# Side-chain choices in a minibinder for a Flavobacterium outer membrane protein

Our target was the outer membrane protein beta-barrel domain-containing protein from Flavobacterium.

Target sequence: MKAPNNLRISILFVFLITCCTFSQNDNRTYIQFDVAIPLKGNPDRGEIDPNGKTNKSWFLPDGLSSKIGFGLLYKQWIALGIHSGIDWKWYDKLVIVPVYINLKLSPKIGDNTRLALQLGSGKAIALGRGALTGGYNKISLGVQTADNLIIFIELNQFKIPFGNLKENESISLGLSLITF

Starting binder sequence: HLGEPLSDKEMDKFMLEMQKERLEASKMIYRIVKAHEKMFKKDIKDLEDDPDKDSEEVKKMKKMKEQQARNARILKLMLRRLMHIIRMGIKHLQ

In silico complex, binder last:
Amino acid sequence: MKAPNNLRISILFVFLITCCTFSQNDNRTYIQFDVAIPLKGNPDRGEIDPNGKTNKSWFLPDGLSSKIGFGLLYKQWIALGIHSGIDWKWYDKLVIVPVYINLKLSPKIGDNTRLALQLGSGKAIALGRGALTGGYNKISLGVQTADNLIIFIELNQFKIPFGNLKENESISLGLSLITF
Amino acid sequence: HLGEPLSDKEMDKFMLEMQKERLEASKMIYRIVKAHEKMFKKDIKDLEDDPDKDSEEVKKMKKMKEQQARNARILKLMLRRLMHIIRMGIKHLQ
Repeated sequence: MKAPNNLRISILFVFLITCCTFSQNDNRTYIQFDVAIPLKGNPDRGEIDPNGKTNKSWFLPDGLSSKIGFGLLYKQWIALGIHSGIDWKWYDKLVIVPVYINLKLSPKIGDNTRLALQLGSGKAIALGRGALTGGYNKISLGVQTADNLIIFIELNQFKIPFGNLKENESISLGLSLITF
Repeated sequence: HLGEPLSDKEMDKFMLEMQKERLEASKMIYRIVKAHEKMFKKDIKDLEDDPDKDSEEVKKMKKMKEQQARNARILKLMLRRLMHIIRMGIKHLQ
């Protein structure tokens, strides 16, 4: 593992996120950043913790997803681009790098609000697993506010056989920042 | 980059180091988003003190800044929860 390269990647993400926060240009291109938390069912539901509280959560976080994409914007409601990122899934000990084509449809549904439907398809590789690869698909539905923030629920499918599973699917909650 | 799978111990170390780097990046982003939230709130106050505050142009700008402040606050709160999740993952891998 090369720590200097990993630090430079982190600095690049910080720089790009900073640019997204300040930029609101209405161009024919876009840059998108996603942060999401994959979820799993809570096997300890109903157990009492040391503080006497009952554990009532239906879902537990199962890692972290960070993605970046760029592409072309058509009339501010259709976006098509190339996206990539890193998905960490800690229960299965997977670190996955998807690379995919992303289509976003974002019609206006209110004064400062858009519905955001995203469809992605591509390939993914599992790091540290002997270059194990497979298909990647995603579907995402969310609400876009002030044209720069999406709050979404996302279903990811990683067609990467690992252990007894032929594929890995996850539901994630997340946020996107978009610049135009 | 290697084509060979990592052992369980090597994979745990790899995941631990990745999570430590993600935590540091998340801290930096959190500070930036927090500063932006403060900046948008200041902009709102400046627009409230504008001599032309009743014009449609100033009212529209104030509405946009209010939404940007809300978005920054949402992102800030989500980043705080994200950092907690990353810290828990680091503890489990140590």

Every structure and every effect on binding here was computed rather than measured.

## Step 1: N71->H and G89->A

We began in the binder's second helix, with N71->H and G89->A. The starting design, our first baseline, could not be placed reliably on the target, so neither old residue had contacts we could trust.

The pair was predicted to leave binding about the same. The placement stayed uncertain, and the baseline stood.

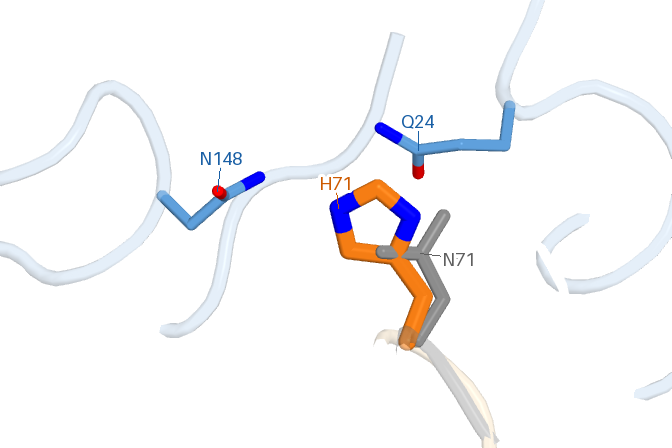
N71->H near target Q24 and N148, with the old binder overlaid on the new pose, the old side chain gray, the new one orange and target residues blue. Each close-up shows one of several predicted models, with close polar atoms joined by dashes; the text goes by what most predictions agree on, which may be fewer bonds.

## Step 2: P5->E and H36->M

Next came P5->E in a binder loop and H36->M in the first helix, again with no dependable contacts beforehand.

These substitutions were predicted to be harmless, but no help. An added negative charge and a flexible nonpolar chain still left the binder without a clear position, and neither was kept.

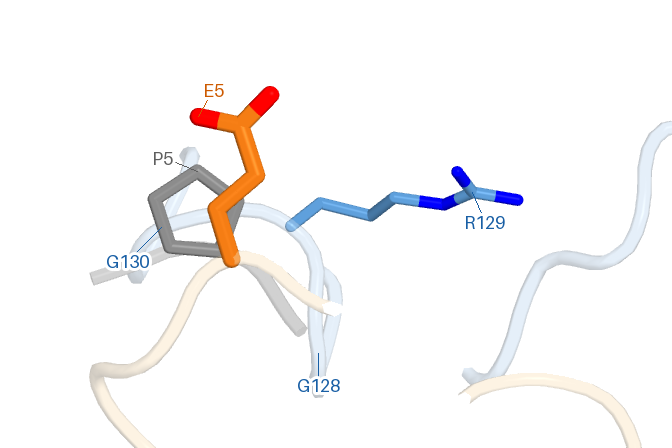
P5->E beside target G128, R129 and G130.

## Step 3: P5->A

The same loop proline, its partners still unknown, then changed alone through P5->A.

Predicted binding hardly moved. Alanine only grazed target G128, R129 and G130, so freeing the backbone from proline's ring apparently offered little. We stayed with the starting design.

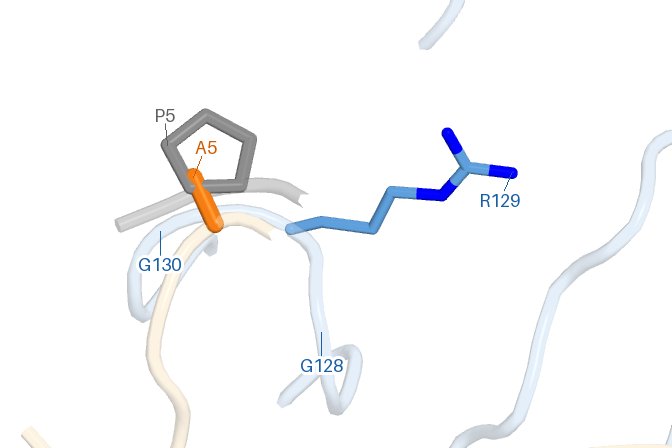
P5->A with target loop residues G128, R129 and G130.

## Step 4: R70->A and I85->F

Back in the second helix, R70->A removed a positive charge and I85->F introduced an aromatic ring. Neither original residue had a reliable place against the target.

Together they were predicted to strengthen binding, and this variant became the baseline. Binder F85 rested against target P61, while A70 made no consistent contact. Aromatic rings often pack well against proline, which made F85 a tempting explanation. But removing the arginine could have mattered too, and this step could not separate them.

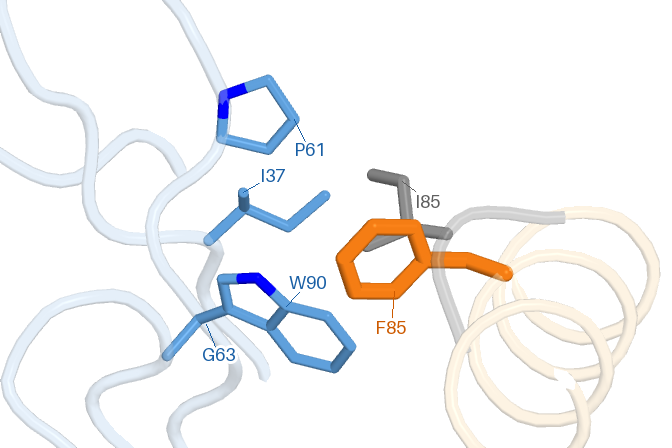
I85->F among target I37, P61, G63 and W90.

## Step 5: G3->T and F14->Y

Now we had contacts to follow. G3->T changed a binder loop residue whose backbone hydrogen-bonded to the backbone of target G130 and A131. F14->Y added a hydroxyl to a first-helix ring lying against target V95 and L127.

The combination was predicted to be tolerated, without a gain, and was set aside. T3 only brushed the glycine's former partners, and Y14 touched target P4 and L127. Elsewhere, binder M15, E21 and M28 gained packing while L75 lost some, so the changes may have balanced out.

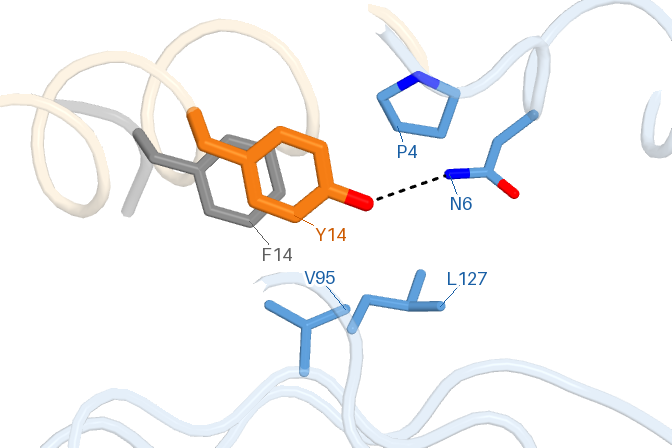
F14->Y with target P4, N6, V95 and L127.

## Step 6: R22->F

Consider R22->F, in the first helix. The arginine lay against target L64 and I86 and hydrogen-bonded to their backbone.

This single substitution was predicted to strengthen binding greatly, giving us a new baseline. The binder shifted, and F22 settled against target L64, S66 and W88. Binder D12, M15 and M18 gained packing with target K93, V95 and W88, respectively, although some contacts went, including the backbone bond from binder G3 to target G130. The likely lesson was that this largely nonpolar patch suited an aromatic ring better than a charge, even at the cost of hydrogen bonds.

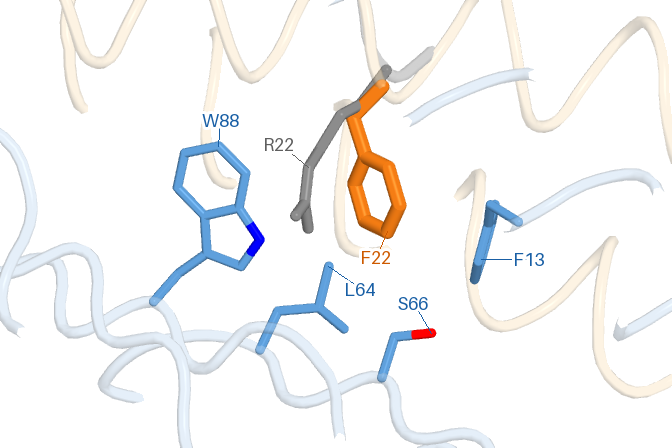
R22->F near target F13, L64, S66 and W88, with the old binder overlaid on the new pose.

## Step 7: M78->Y and L82->V

M78->Y and L82->V changed neighboring turns of the second helix. The methionine touched target F33, L175, S176 and L177, and the leucine touched target V35 and L64.

The pair was predicted to be very damaging and was dropped. Y78 hydrogen-bonded to the backbone of target V35 and L173 and packed against V35 and L175, while V82 met target I37. Farther away, binder V33 and H36 lost contacts with target T21. Perhaps a rigid ring and a shorter branch fitted these strands less well, though either could have caused most of the harm.

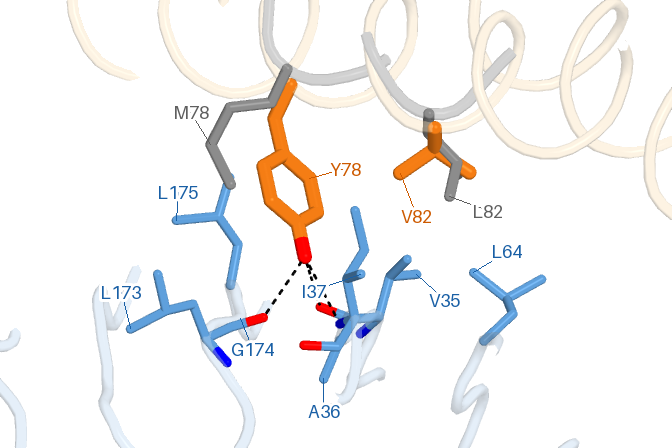
M78->Y and L82->V with target V35, A36, I37, L64, L173, G174 and L175, the old binder overlaid on the new pose.

## Step 8: A25->H and H92->M

A25->H enlarged a first-helix residue that just reached target S10. H92->M replaced a second-helix histidine resting against target W90 and Y91.

The prediction was essentially neutral, so the baseline held. H25 found no steady partner, and M92 kept both aromatic neighbors, suggesting that this contact did not require histidine's ring.

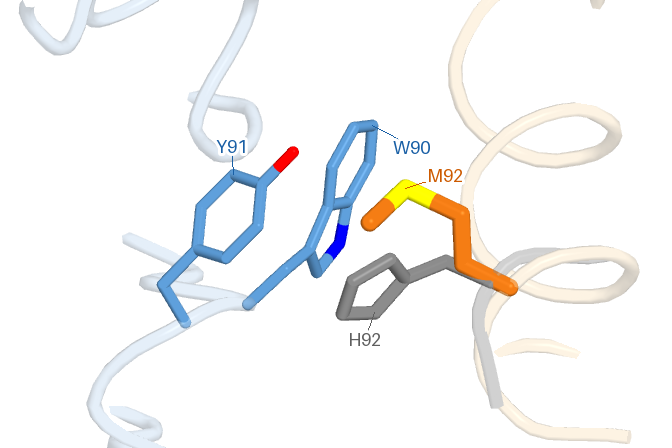
H92->M beside target W90 and Y91.

## Step 9: F14->Y

Here F14->Y returned, alone. In the current baseline, the phenylalanine leaned on target L127.

This time the substitution was predicted to weaken binding, and it was not kept. Y14 touched target M1, L127 and G128, and binder L6 and D8 gained polar contacts with target R129, but binder M18 lost target L127. The hydroxyl may have disturbed nonpolar packing there. Remember that step 5 had a different pose and an accompanying substitution, so tyrosine's cost probably depended on context.

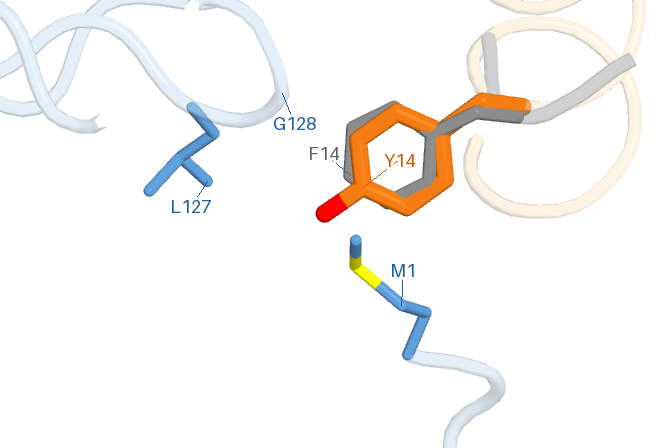
F14->Y with target M1, L127 and G128.

## Step 10: N71->H and F85->I

In the second helix, N71->H replaced an asparagine that hydrogen-bonded to the backbone of target C20 and touched target T179. F85->I restored the original isoleucine where the ring now met target I37.

Binding was predicted to weaken sharply, and the baseline stayed. H71 bonded to target N148 instead, and I85 touched target I37 and L64, while binder I32 and V33 lost target T18 and T21. A preference for phenylalanine would fit step 4, but losing the asparagine's bond could also have hurt. Histidine's neutrality in step 1 told us little, since that design had no reliable pose to disrupt.

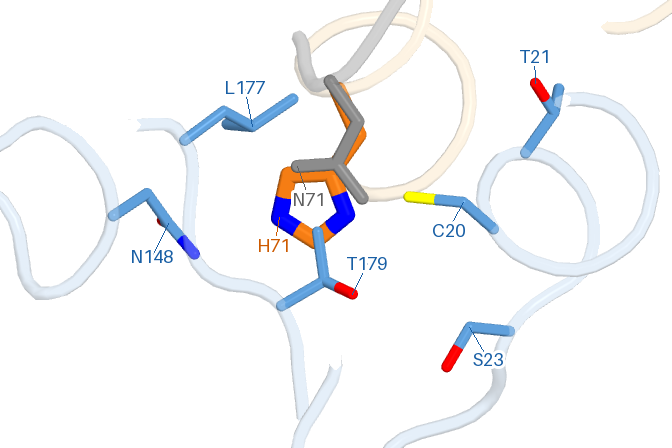
N71->H among target C20, T21, S23, N148, L177 and T179.

## Step 11: I32->V

I32->V trimmed one carbon from a first-helix side chain lying against target T18.

The trim was predicted to be harmless, though it brought no advantage and was not retained. Valine still reached T18, so the smaller branched chain apparently sufficed.

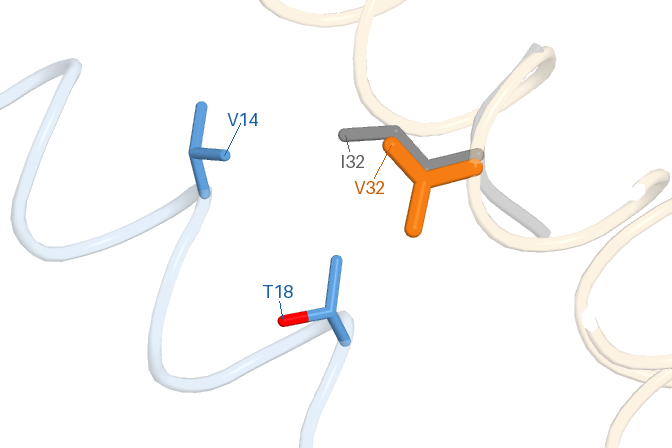
I32->V near target V14 and T18.

## Step 12: I86->L

I86->L moved the branch point of a second-helix side chain that touched target L64.

Leucine was predicted to be tolerated, leaving the baseline unchanged. It kept L64 and added target W88. Binder M11 and M15 gained contacts while F22 and I29 lost some, plausibly an even trade.

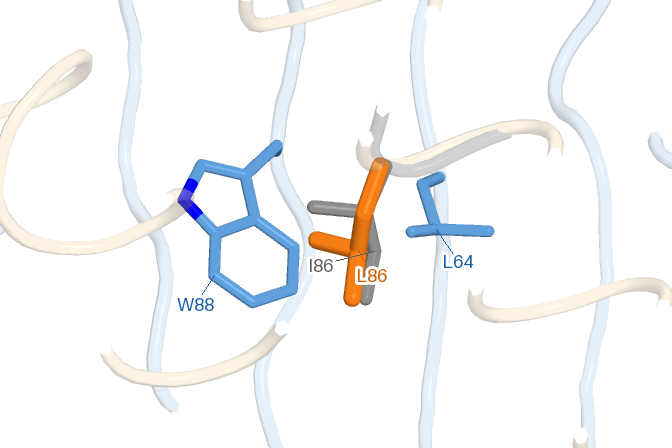
I86->L beside target L64 and W88.

## Step 13: A25->Q

With A25->Q, we revisited the first-helix alanine that skimmed target S10.

Little changed in predicted binding, and alanine stayed. Glutamine did pack against S10, but taken with the earlier histidine, this suggested a permissive position at the edge of the interface.

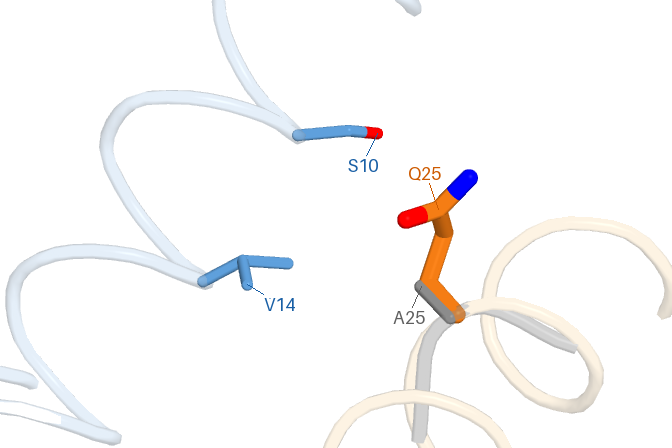
A25->Q with target S10 and V14.

## Step 14: F14->I and M28->V

F14->I and M28->V put beta-branched residues into the first helix. The phenylalanine rested on target L127, while the methionine scarcely reached target V14.

This pair was predicted to be very harmful and was discarded. Neither new residue held a steady contact, and binder M18, I32 and L79 lost target L127, T18 and F33, respectively. Losing the ring may have loosened the packing, and both replacements tend to favor helices less than methionine does. We could not assign the damage to one.

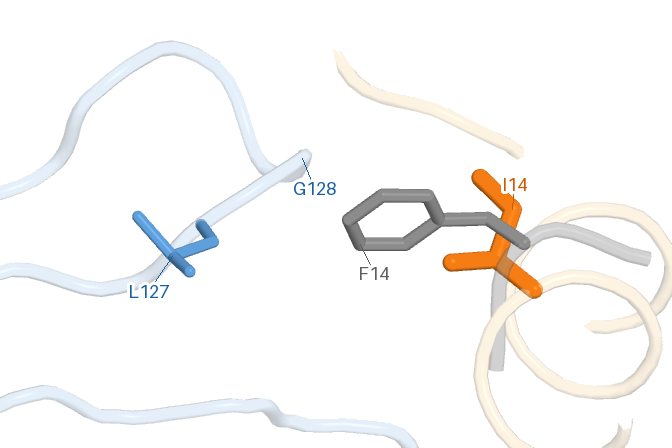
F14->I near target L127 and G128.

## Step 15: D12->W and N71->W

D12->W and N71->W placed a tryptophan in each helix. The aspartate formed a salt bridge with target K93, and the asparagine contacted target T179 and the backbone of C20.

The substitutions were predicted to weaken binding severely, and neither was kept. The binder could no longer be placed reliably, so there were no new contacts to explain why. Lost polar pairing or crowding at either site seemed plausible.

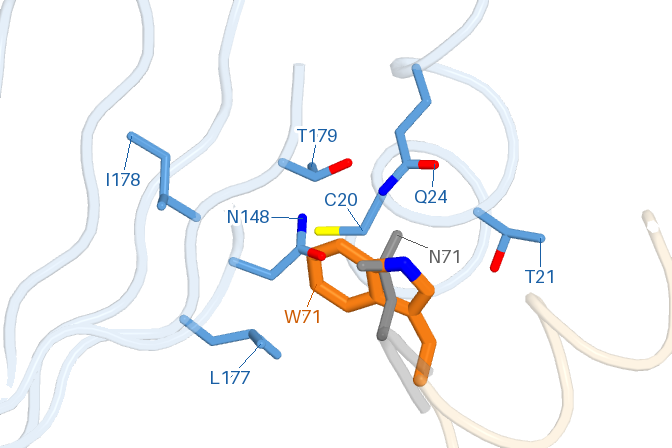
N71->W with target C20, T21, Q24, N148, L177, I178 and T179.

## What the predictions favored

The best design came from step 6 and carried R22->F, R70->A and I85->F. It had a confidently modelled interface and was predicted to bind far better than the start.

Final binder sequence: HLGEPLSDKEMDKFMLEMQKEFLEASKMIYRIVKAHEKMFKKDIKDLEDDPDKDSEEVKKMKKMKEQQAANARILKLMLRRLMHFIRMGIKHLQ

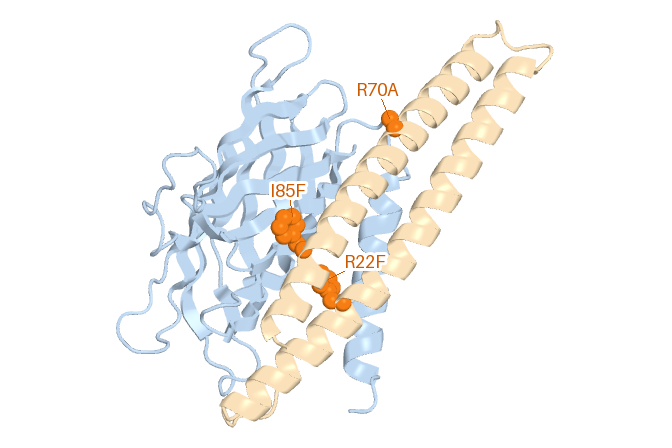
The final complex, with the target pale blue, the binder pale orange and the side chains changed by R22->F, R70->A and I85->F as orange spheres.

So what did this target want? The predictions favored broad nonpolar packing from both binder helices. The clearest preference was phenylalanine over arginine at binder position 22, against target L64, S66 and W88. In that pose, they also preferred phenylalanine to tyrosine at binder position 14, beside target L127.

Paired substitutions gave less direct support to flexible M78, aliphatic L82 and aromatic F85 along the target's strands, and to two compact polar residues: binder D12 facing target K93, and binder N71 facing the backbone of target C20. Binder positions 32 and 86 accepted similar aliphatic chains, and 25 and 92 allowed larger changes in chemistry.

The predictions argued against tryptophans at both polar sites, and against reshaping the central packing to gain hydrogen bonds. Several weaker-ranked variants made new contacts while binder M18 lost target L127, but so did a neutral one, so no single contact was a safe guide to the whole fit.